A tryptophan sits among charged residues on one helix of the target, a bacterial YokE-like PH domain-containing protein. The binder is an antibody Fv. Every structure and outcome here is a computer prediction, and none is measured.

Target sequence: MKLTEKKKEEWEKLLRDTALIGPIDTIQEHTQGDLWEFGSQTRGNYFFSTEKFVFVGGLGGLTNFSVPYKNIKELKLCNIGGLIPIIPTGIKVTYTDENGKSVKKKCSVMKRKDWLAYLQEKSGIS

Starting antibody: VH: QVQLVQSGAELKKPGSSVKVSCKASGYTSTLFLINWVKQAPGQGLEWIGRIGLESGGTHYNQDFKDKATLTVDKSTNTAYMELSSLRSEDTAVYYCARMDDGDLADWGQGTLVTVSS VL: DIQMTQSPSTLSASVGDRVTITCKASENIFTELSWYQQKPGKAPKLLIYGANKLQTGVPSRFSGSGSGTDFTLTISSLQPDDFATYYCGQDETAPWTFGQGTKVEVK

The predicted pose of the binder on its target:
Amino acid sequence: MKLTEKKKEEWEKLLRDTALIGPIDTIQEHTQGDLWEFGSQTRGNYFFSTEKFVFVGGLGGLTNFSVPYKNIKELKLCNIGGLIPIIPTGIKVTYTDENGKSVKKKCSVMKRKDWLAYLQEKSGIS
Amino acid sequence: QVQLVQSGAELKKPGSSVKVSCKASGYTSTLFLINWVKQAPGQGLEWIGRIGLESGGTHYNQDFKDKATLTVDKSTNTAYMELSSLRSEDTAVYYCARMDDGDLADWGQGTLVTVSS
Amino acid sequence: DIQMTQSPSTLSASVGDRVTITCKASENIFTELSWYQQKPGKAPKLLIYGANKLQTGVPSRFSGSGSGTDFTLTISSLQPDDFATYYCGQDETAPWTFGQGTKVEVK
Repeated sequence: MKLTEKKKEEWEKLLRDTALIGPIDTIQEHTQGDLWEFGSQTRGNYFFSTEKFVFVGGLGGLTNFSVPYKNIKELKLCNIGGLIPIIPTGIKVTYTDENGKSVKKKCSVMKRKDWLAYLQEKSGIS
Repeated sequence: QVQLVQSGAELKKPGSSVKVSCKASGYTSTLFLINWVKQAPGQGLEWIGRIGLESGGTHYNQDFKDKATLTVDKSTNTAYMELSSLRSEDTAVYYCARMDDGDLADWGQGTLVTVSS
Repeated sequence: DIQMTQSPSTLSASVGDRVTITCKASENIFTELSWYQQKPGKAPKLLIYGANKLQTGVPSRFSGSGSGTDFTLTISSLQPDDFATYYCGQDETAPWTFGQGTKVEVK
């Protein structure tokens, strides 16, 4: 779903004000989707800025993450679901956080293989 | 409806280069990925690589990294593939195809490149 | 790279026959397999994606099955329009790779 220029500017202000992207970074792409964390599923917005992959969702945008493309270490397709994951809509993103710790996020988006390709392009990971 | 229209057939001498175009129309997605596929005479299909029309970002099959160069012209919605240092084994039909969730859903009509002395 | 092996390479059949083509991947590709039809002088046409999902506009006599490494394309009742070469292709891991093709020809 395409953002209008007005919506894009509003989101960029929010992302900058909350330090999810840098002060001059801009949104390049956007899609709606879910963040699947063990035991829960949170609806939100994925943003692909010039430098970062970002999620904002849940009540008041309180469920969020932001990761520079250069910190992404692994990208794989995955299934989504509880104990028996059978829904093939996920991308598992593995990255190194600011403390050097490995973090994994299961991102559920429509047309996930296209977004996987975009992330591979931006991160340089095949 | 998505349409991909490729440039016409090329007859080239060994050692030269060729640039094949693929003009896209009828798409509504911001994420438009063009793949290139080689089919040598009487042979199967080989994936060369892909490029994003808006981003210009590329992903190459290692076997083609030194042979093919993918570029885009955003203003005309046209993807290009340049083949360098042409040899007889480069004689093939070259297709562009739009990626739709990993699948090659829409194909150009093909461009025959013939390399002959 | 993931190697895709089709069988048979060539298949002779008559209109009305049930045709089965198999495709084997050298490693697990889950359900990330597509089937393409190609007629002489034409570009390939996507028939089946996600191993078993029919592309829009494709006749229901075409079906796909399988997961993991073993996949099957079935034409329940072959029609004159179905004489063509069929390719499987995987998009689980780059580089994308295709089977060598199965030519379905008139008996």

The prefixes H: and L: mark the heavy and light chains, each numbered sequentially, and residues without a prefix belong to the target. Each step changes the parent sequence, meaning the best design so far.

Q: The starting antibody has no reliable pose, so H:Gly56 in CDR-H2 and L:Asp91 in CDR-L3 have no known partners. Should I worry that H:G56Y with L:D91Y might wreck binding?

A: Binding is predicted to worsen. The tyrosines add aromatic surface, but the placement stays too uncertain to show why they fail to help.

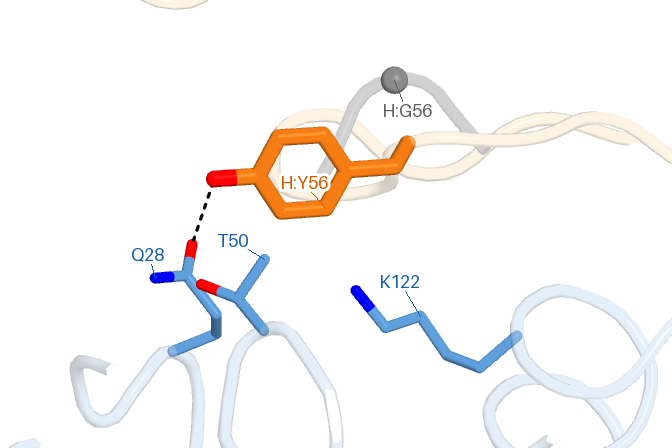
H:G56Y near Gln28, Thr50 and Lys122, with the old binder laid onto the new pose (old side chain gray, new one orange, target residues blue). Each close-up shows one of several predicted models, with close polar atoms joined by dashes; some don't hold up in repeat predictions, and the text doesn't count them.

Q: Can you tell me if H:D101F in CDR-H3, with L:D91Y and L:E92R in CDR-L3, compromises binding? None of these acidic residues has an assigned contact.

A: It does in the model, and no trustworthy pose emerges. Stripping negative charge from these loops may suit the target poorly.

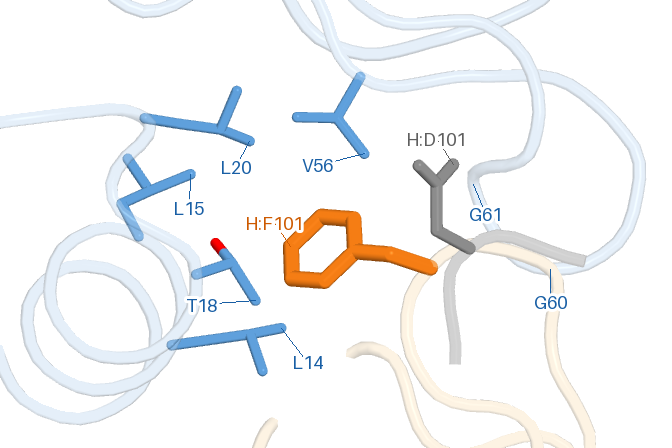
H:D101F near Leu14, Leu15 and Leu20, with the old binder laid onto the new pose.

Q: What is the expected affinity change for H:D101G with H:G102L, at CDR-H3 neighbors whose partners are unknown?

A: A predicted decrease. The loop loses a charge and its flexible glycine shifts by one position, but there are no dependable contacts to explain the result. The starting sequence remains the parent.

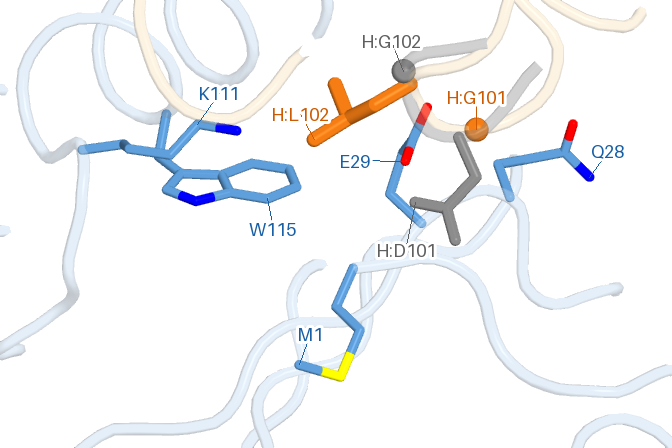
H:D101G and H:G102L near Glu29, Lys111 and Trp115, with the old binder laid onto the new pose.

Q: H:Ser29 in CDR-H1 and L:Glu32 in CDR-L1 also lack known contacts. Should I worry about H:S29D with L:E32D?

A: No, predicted binding improves, and this becomes the parent sequence. A credible pose appears, with L:Asp32 forming a salt bridge to Lys113 and H:Asp29 just grazing Met1. Pairing an acid with that lysine plausibly helps anchor the antibody, though neither change is tested alone.

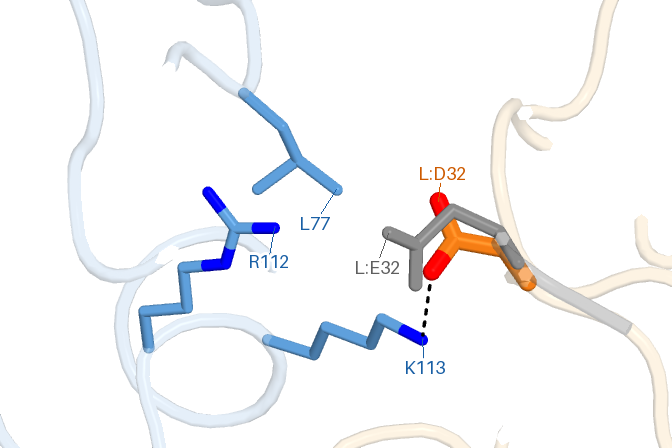
L:E32D with Leu77, Arg112 and Lys113.

Q: H:Asp101 rests against Lys111 and hydrogen-bonds to the backbone of Arg112 and Lys113. Its own backbone bonds to Asp114, despite their like charges. L:Asp32 pairs with Lys113, and L:Glu92 brushes Leu77. Do H:D101I, L:D32N and L:E92N compromise binding?

A: Yes, severely in the prediction, and the pose is no longer reliable. Isoleucine's side chain cannot accept hydrogen bonds and asparagine cannot make a salt bridge, so the grip on this basic patch probably fails.

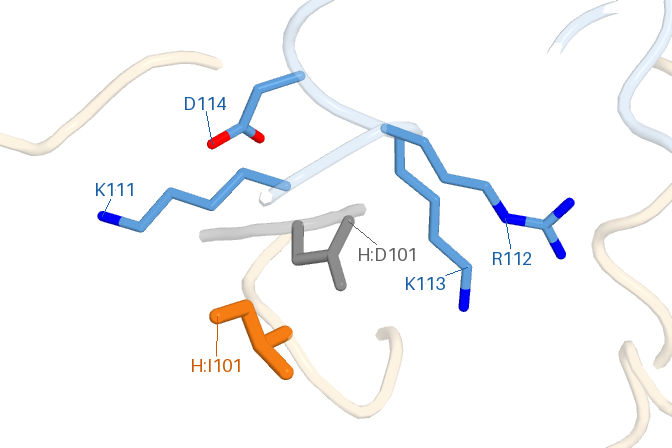
H:D101I with Lys111, Arg112, Lys113 and Asp114.

Q: H:Leu33 in CDR-H1 lies against Asp114, and H:Thr58 in CDR-H2 skims Glu121. What affinity change is expected from H:L33Y with H:T58H?

A: A predicted increase, and both carry forward. H:Tyr33 lies against Ala117 and hydrogen-bonds to Glu121 and the Tyr118 backbone, while H:His58 makes no lasting contact. Elsewhere, H:Thr30 leaves Lys111, H:Ser55 leaves Tyr118, and H:Glu54 no longer sits by the like-charged Glu29. A ring tipped with a hydroxyl seems to suit this partly polar helix face, although the two changes are not separated.

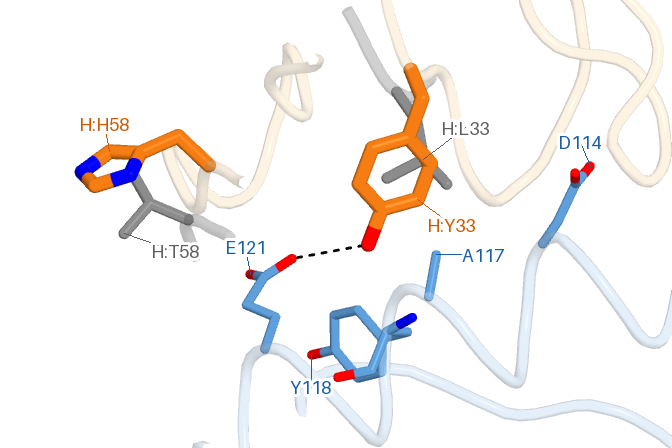
H:L33Y and H:T58H with Asp114, Ala117, Tyr118 and Glu121.

Q: H:Phe32 in CDR-H1, and H:Gly52 and H:Glu54 in CDR-H2, make no persistent target contact. Could H:F32L, H:G52L and H:E54S wreck binding?

A: No, they are predicted to enhance it, and all three join the parent sequence. H:Leu52 settles against Tyr118, H:Ser54 hydrogen-bonds to Glu29, and H:Leu32 stays out of contact. H:Tyr33 now also leans on Glu121, though hydrogen bonds from H:Arg50 to Gln120 and H:Ser55 to Glu121 disappear. Covering the Tyr118 ring and offering Glu29 a hydroxyl instead of another acid may both contribute.

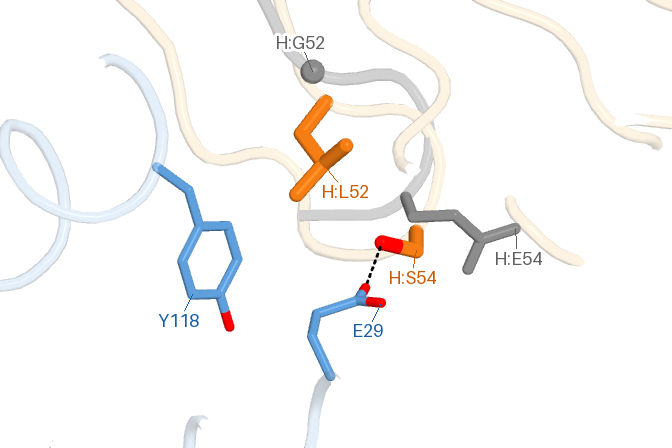
H:G52L and H:E54S with Glu29 and Tyr118.

Q: H:Asp101 holds the Lys111 to Asp114 stretch, and the backbone of H:Gly102 bonds to Asp114. Does H:D101L with H:G102F compromise binding?

A: Yes, the modelled loss is large. H:Leu101 meets Met110, while H:Phe102 touches Pro88 and makes a backbone bond to Lys113. H:Asp100 loses its salt bridge to Lys111. The new hydrophobic contacts apparently cannot replace the polar network.

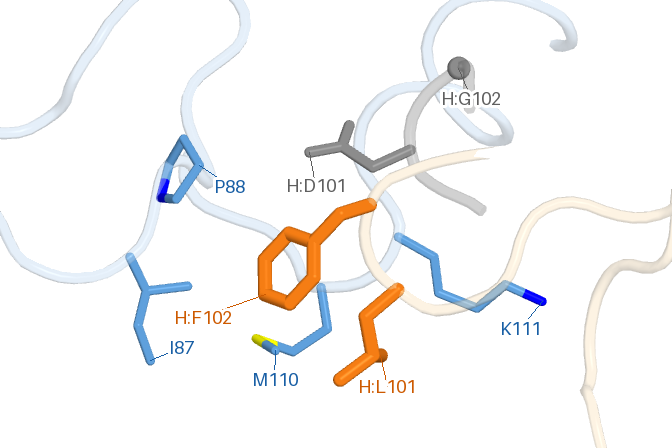
H:D101L and H:G102F near Pro88, Met110 and Lys111, with the old binder laid onto the new pose.

Q: H:Gly57 in CDR-H2 only grazes Glu121, while H:Gly102 has its backbone bond to Asp114. What is the expected affinity change for H:G57N with H:G102D?

A: A steep predicted decrease, with no dependable pose. An acid at H:102 could repel Asp114, and either loop may need glycine's small size or flexibility.

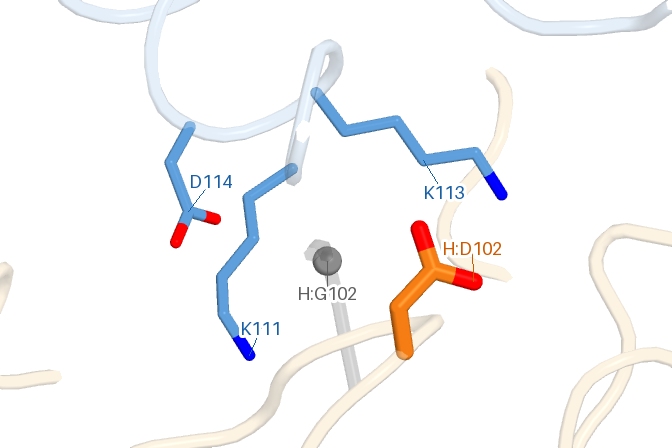
H:G102D near Lys111, Lys113 and Asp114, with the variant laid onto the earlier design's pose.

Q: H:Tyr33 spans Ala117, Tyr118 and Glu121, H:Gly57 brushes Glu121, and L:Asp91 forms a salt bridge with Lys113. Should I worry about H:Y33R, H:G57R and L:D91Q?

A: Yes, binding is predicted to worsen sharply, and the placement becomes uncertain. Arginines might seem a match for Glu121, but the variant gives up both the tyrosine ring and a charge partner for Lys113, and either loss could matter.

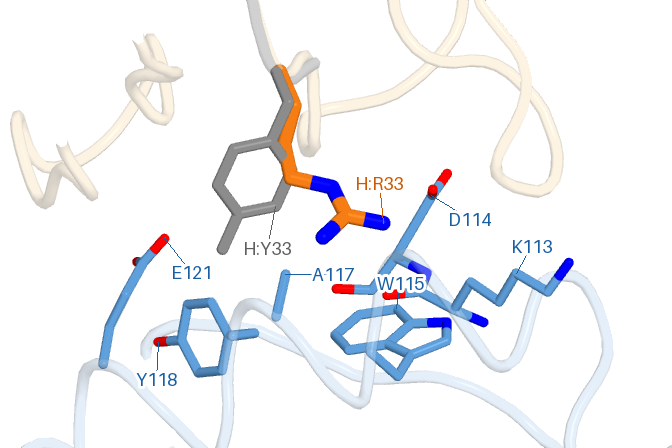
H:Y33R near Asp114, Ala117, Tyr118 and Glu121, with the variant laid onto the earlier design's pose.

Q: H:Tyr33 bonds to Tyr118 and Glu121, H:Asp100 in CDR-H3 pairs with Lys111, and H:Gly102 bonds to Asp114. Do H:Y33F, H:D100P and H:G102P compromise binding?

A: Yes, heavily in the model, which finds no convincing pose. Phenylalanine lacks the hydroxyl, while the prolines remove a charge and backbone NH groups and probably distort CDR-H3.

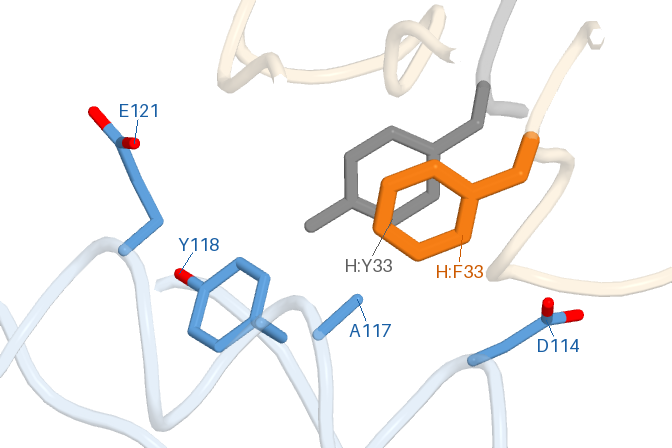
H:Y33F with Asp114, Ala117, Tyr118 and Glu121.

Q: Alongside H:Tyr33 on the helix, H:Arg50 in CDR-H2 lightly touches Ala117, Gln120 and Glu121, and L:Asp32 pairs with Lys113. What affinity change is expected from H:Y33F, H:R50T and L:D32E?

A: A large predicted decrease. H:Phe33 lies against Ala117 and Tyr118 without hydrogen bonds, and H:Thr50 is out of contact. L:Glu32 forms salt bridges to both Arg112 and Lys113, but the bonds from H:Ser54 to Glu29 and H:Gly102 to Asp114 vanish. The added bridge seemingly cannot offset the heavy chain's losses.

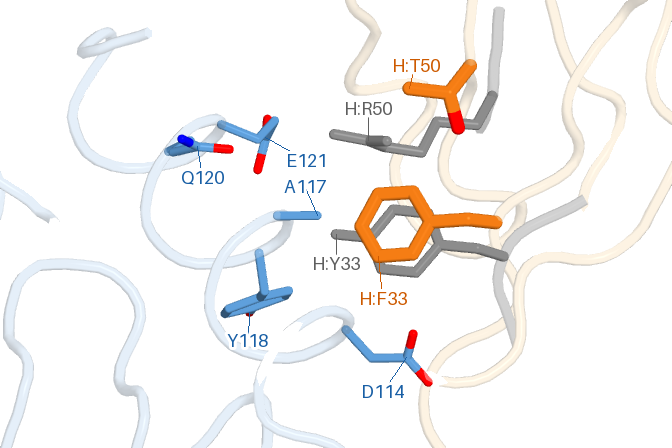
H:Y33F and H:R50T with Ala117, Tyr118, Gln120 and Glu121.

Q: H:Tyr33 reaches Tyr118 and Glu121, and H:Asp101 bonds to the backbone of Arg112 and Lys113. Might H:Y33N with H:D101N wreck binding?

A: Yes, predicted binding falls a long way. H:Asn101 keeps the aspartate's hydrogen bonds and H:Arg50 gains one to Gln120, but H:Asn33 merely skims Ala117 and Glu121. That points toward the lost tyrosine, though the missing charge at H:101 may also count.

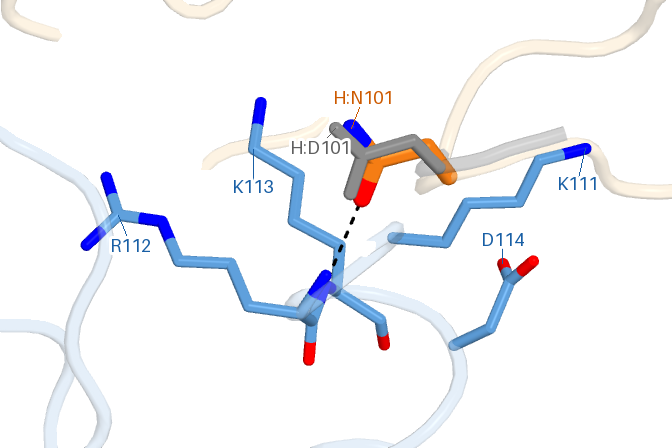
H:D101N with Lys111, Arg112, Lys113 and Asp114.

Q: H:Asp101 and H:Gly102 together bond to the Arg112 to Asp114 stretch. Can you tell me if H:D101E with H:G102S compromises binding?

A: It does, and the computed drop is large. H:Glu101 lies against Met110 and Lys111 without those bonds, and H:Ser102 makes no stable contact. Lys111 pairs with H:Asp29 instead of H:Asp100. Keeping the charge is apparently not enough, perhaps because glutamate is too long or serine reshapes the turn.

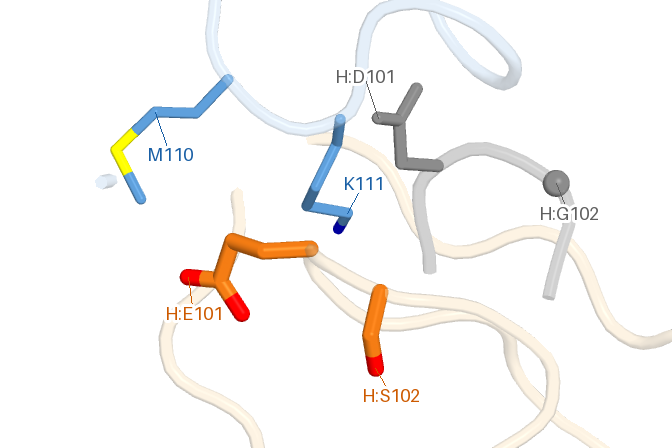
H:D101E and H:G102S near Met110 and Lys111, with the old binder laid onto the new pose.

Q: H:Tyr33 bonds to Tyr118 and Glu121, while H:Asp101 and L:Asp91 both engage Lys113. What is the expected affinity change for H:Y33T, H:D101Q and L:D91Y?

A: A major predicted decrease, and no reliable pose. Threonine probably lacks tyrosine's reach, and Lys113 loses acidic neighbors, so both ends of the helix contact may weaken at once.

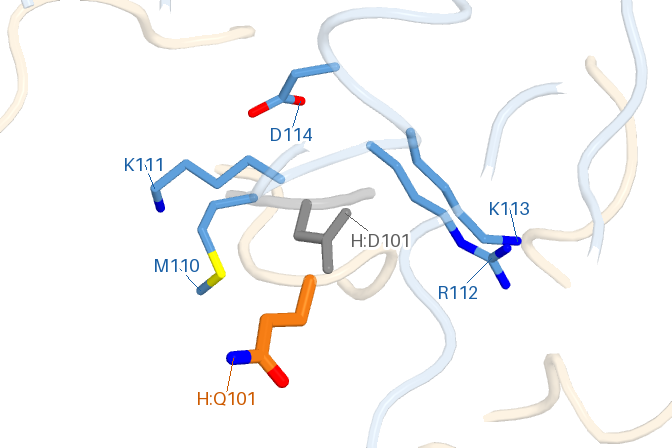
H:D101Q with Lys111, Arg112, Lys113 and Asp114.

Q: H:Tyr33 lies on Ala117 and Glu121, H:His58 now grazes Glu121, and L:Asp32 pairs with Lys113. Should I worry about H:Y33R, H:H58T and L:D32E?

A: Yes, binding is predicted to be much weaker. H:Arg33 bonds to the Asp114 backbone, and both it and H:Arg50 form salt bridges with Glu121. L:Glu32 bridges Arg112 and Lys113, and H:Thr58 still only brushes Glu121. However, H:Leu31 and H:Met99 leave Asp114, and H:Ser54 leaves Glu29. Extra charge pairs seem a poor trade for the parent's fit.

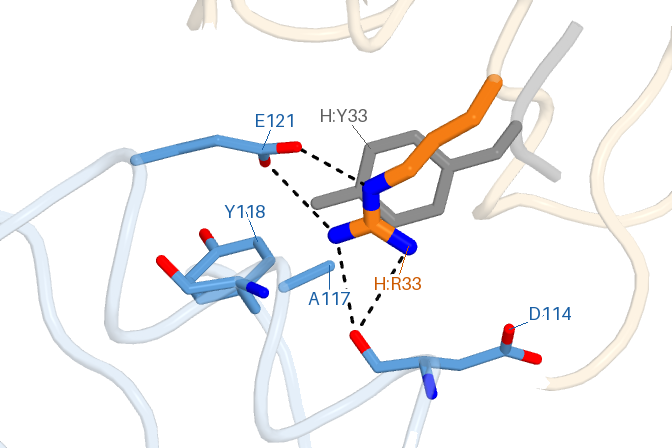
H:Y33R with Asp114, Ala117, Tyr118 and Glu121.

The best design overall comes from step seven and carries H:S29D, H:F32L, H:L33Y, H:G52L, H:E54S, H:T58H and L:E32D. It is predicted to bind far better than the start, with moderate confidence in its interface.

Final antibody: VH: QVQLVQSGAELKKPGSSVKVSCKASGYTDTLLYINWVKQAPGQGLEWIGRILLSSGGHHYNQDFKDKATLTVDKSTNTAYMELSSLRSEDTAVYYCARMDDGDLADWGQGTLVTVSS VL: DIQMTQSPSTLSASVGDRVTITCKASENIFTDLSWYQQKPGKAPKLLIYGANKLQTGVPSRFSGSGSGTDFTLTISSLQPDDFATYYCGQDETAPWTFGQGTKVEVK

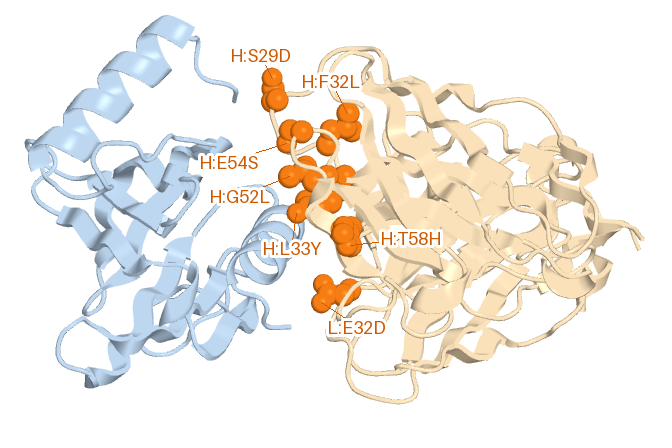
The whole final complex, with the target pale blue, the binder pale orange, and side chains that differ from the start as orange spheres.

The predictions favor a binder that meets the basic start of the target's helix with short acids: H:Asp100 for Lys111, L:Asp32 and L:Asp91 for Lys113, and H:Asp101 for the backbone of Arg112 and Lys113. Glycine at H:102 lets the loop backbone bond to Asp114, which H:Met99 also touches.

Farther along, they favor hydrophobic cover with well-placed hydroxyls. H:Leu31 lies against Glu29, Asp114, Trp115 and Tyr118, H:Leu52 covers Tyr118, H:Tyr33 spans Ala117 to Glu121, and H:Ser54 bonds to Glu29.

They disfavor replacing H:Tyr33, putting hydrophobic or longer side chains at H:101, enlarging H:Gly102, neutralizing the acids around Lys113, or adding salt bridges at the expense of fit. Since every step combines changes, these preferences are inferred from patterns across variants.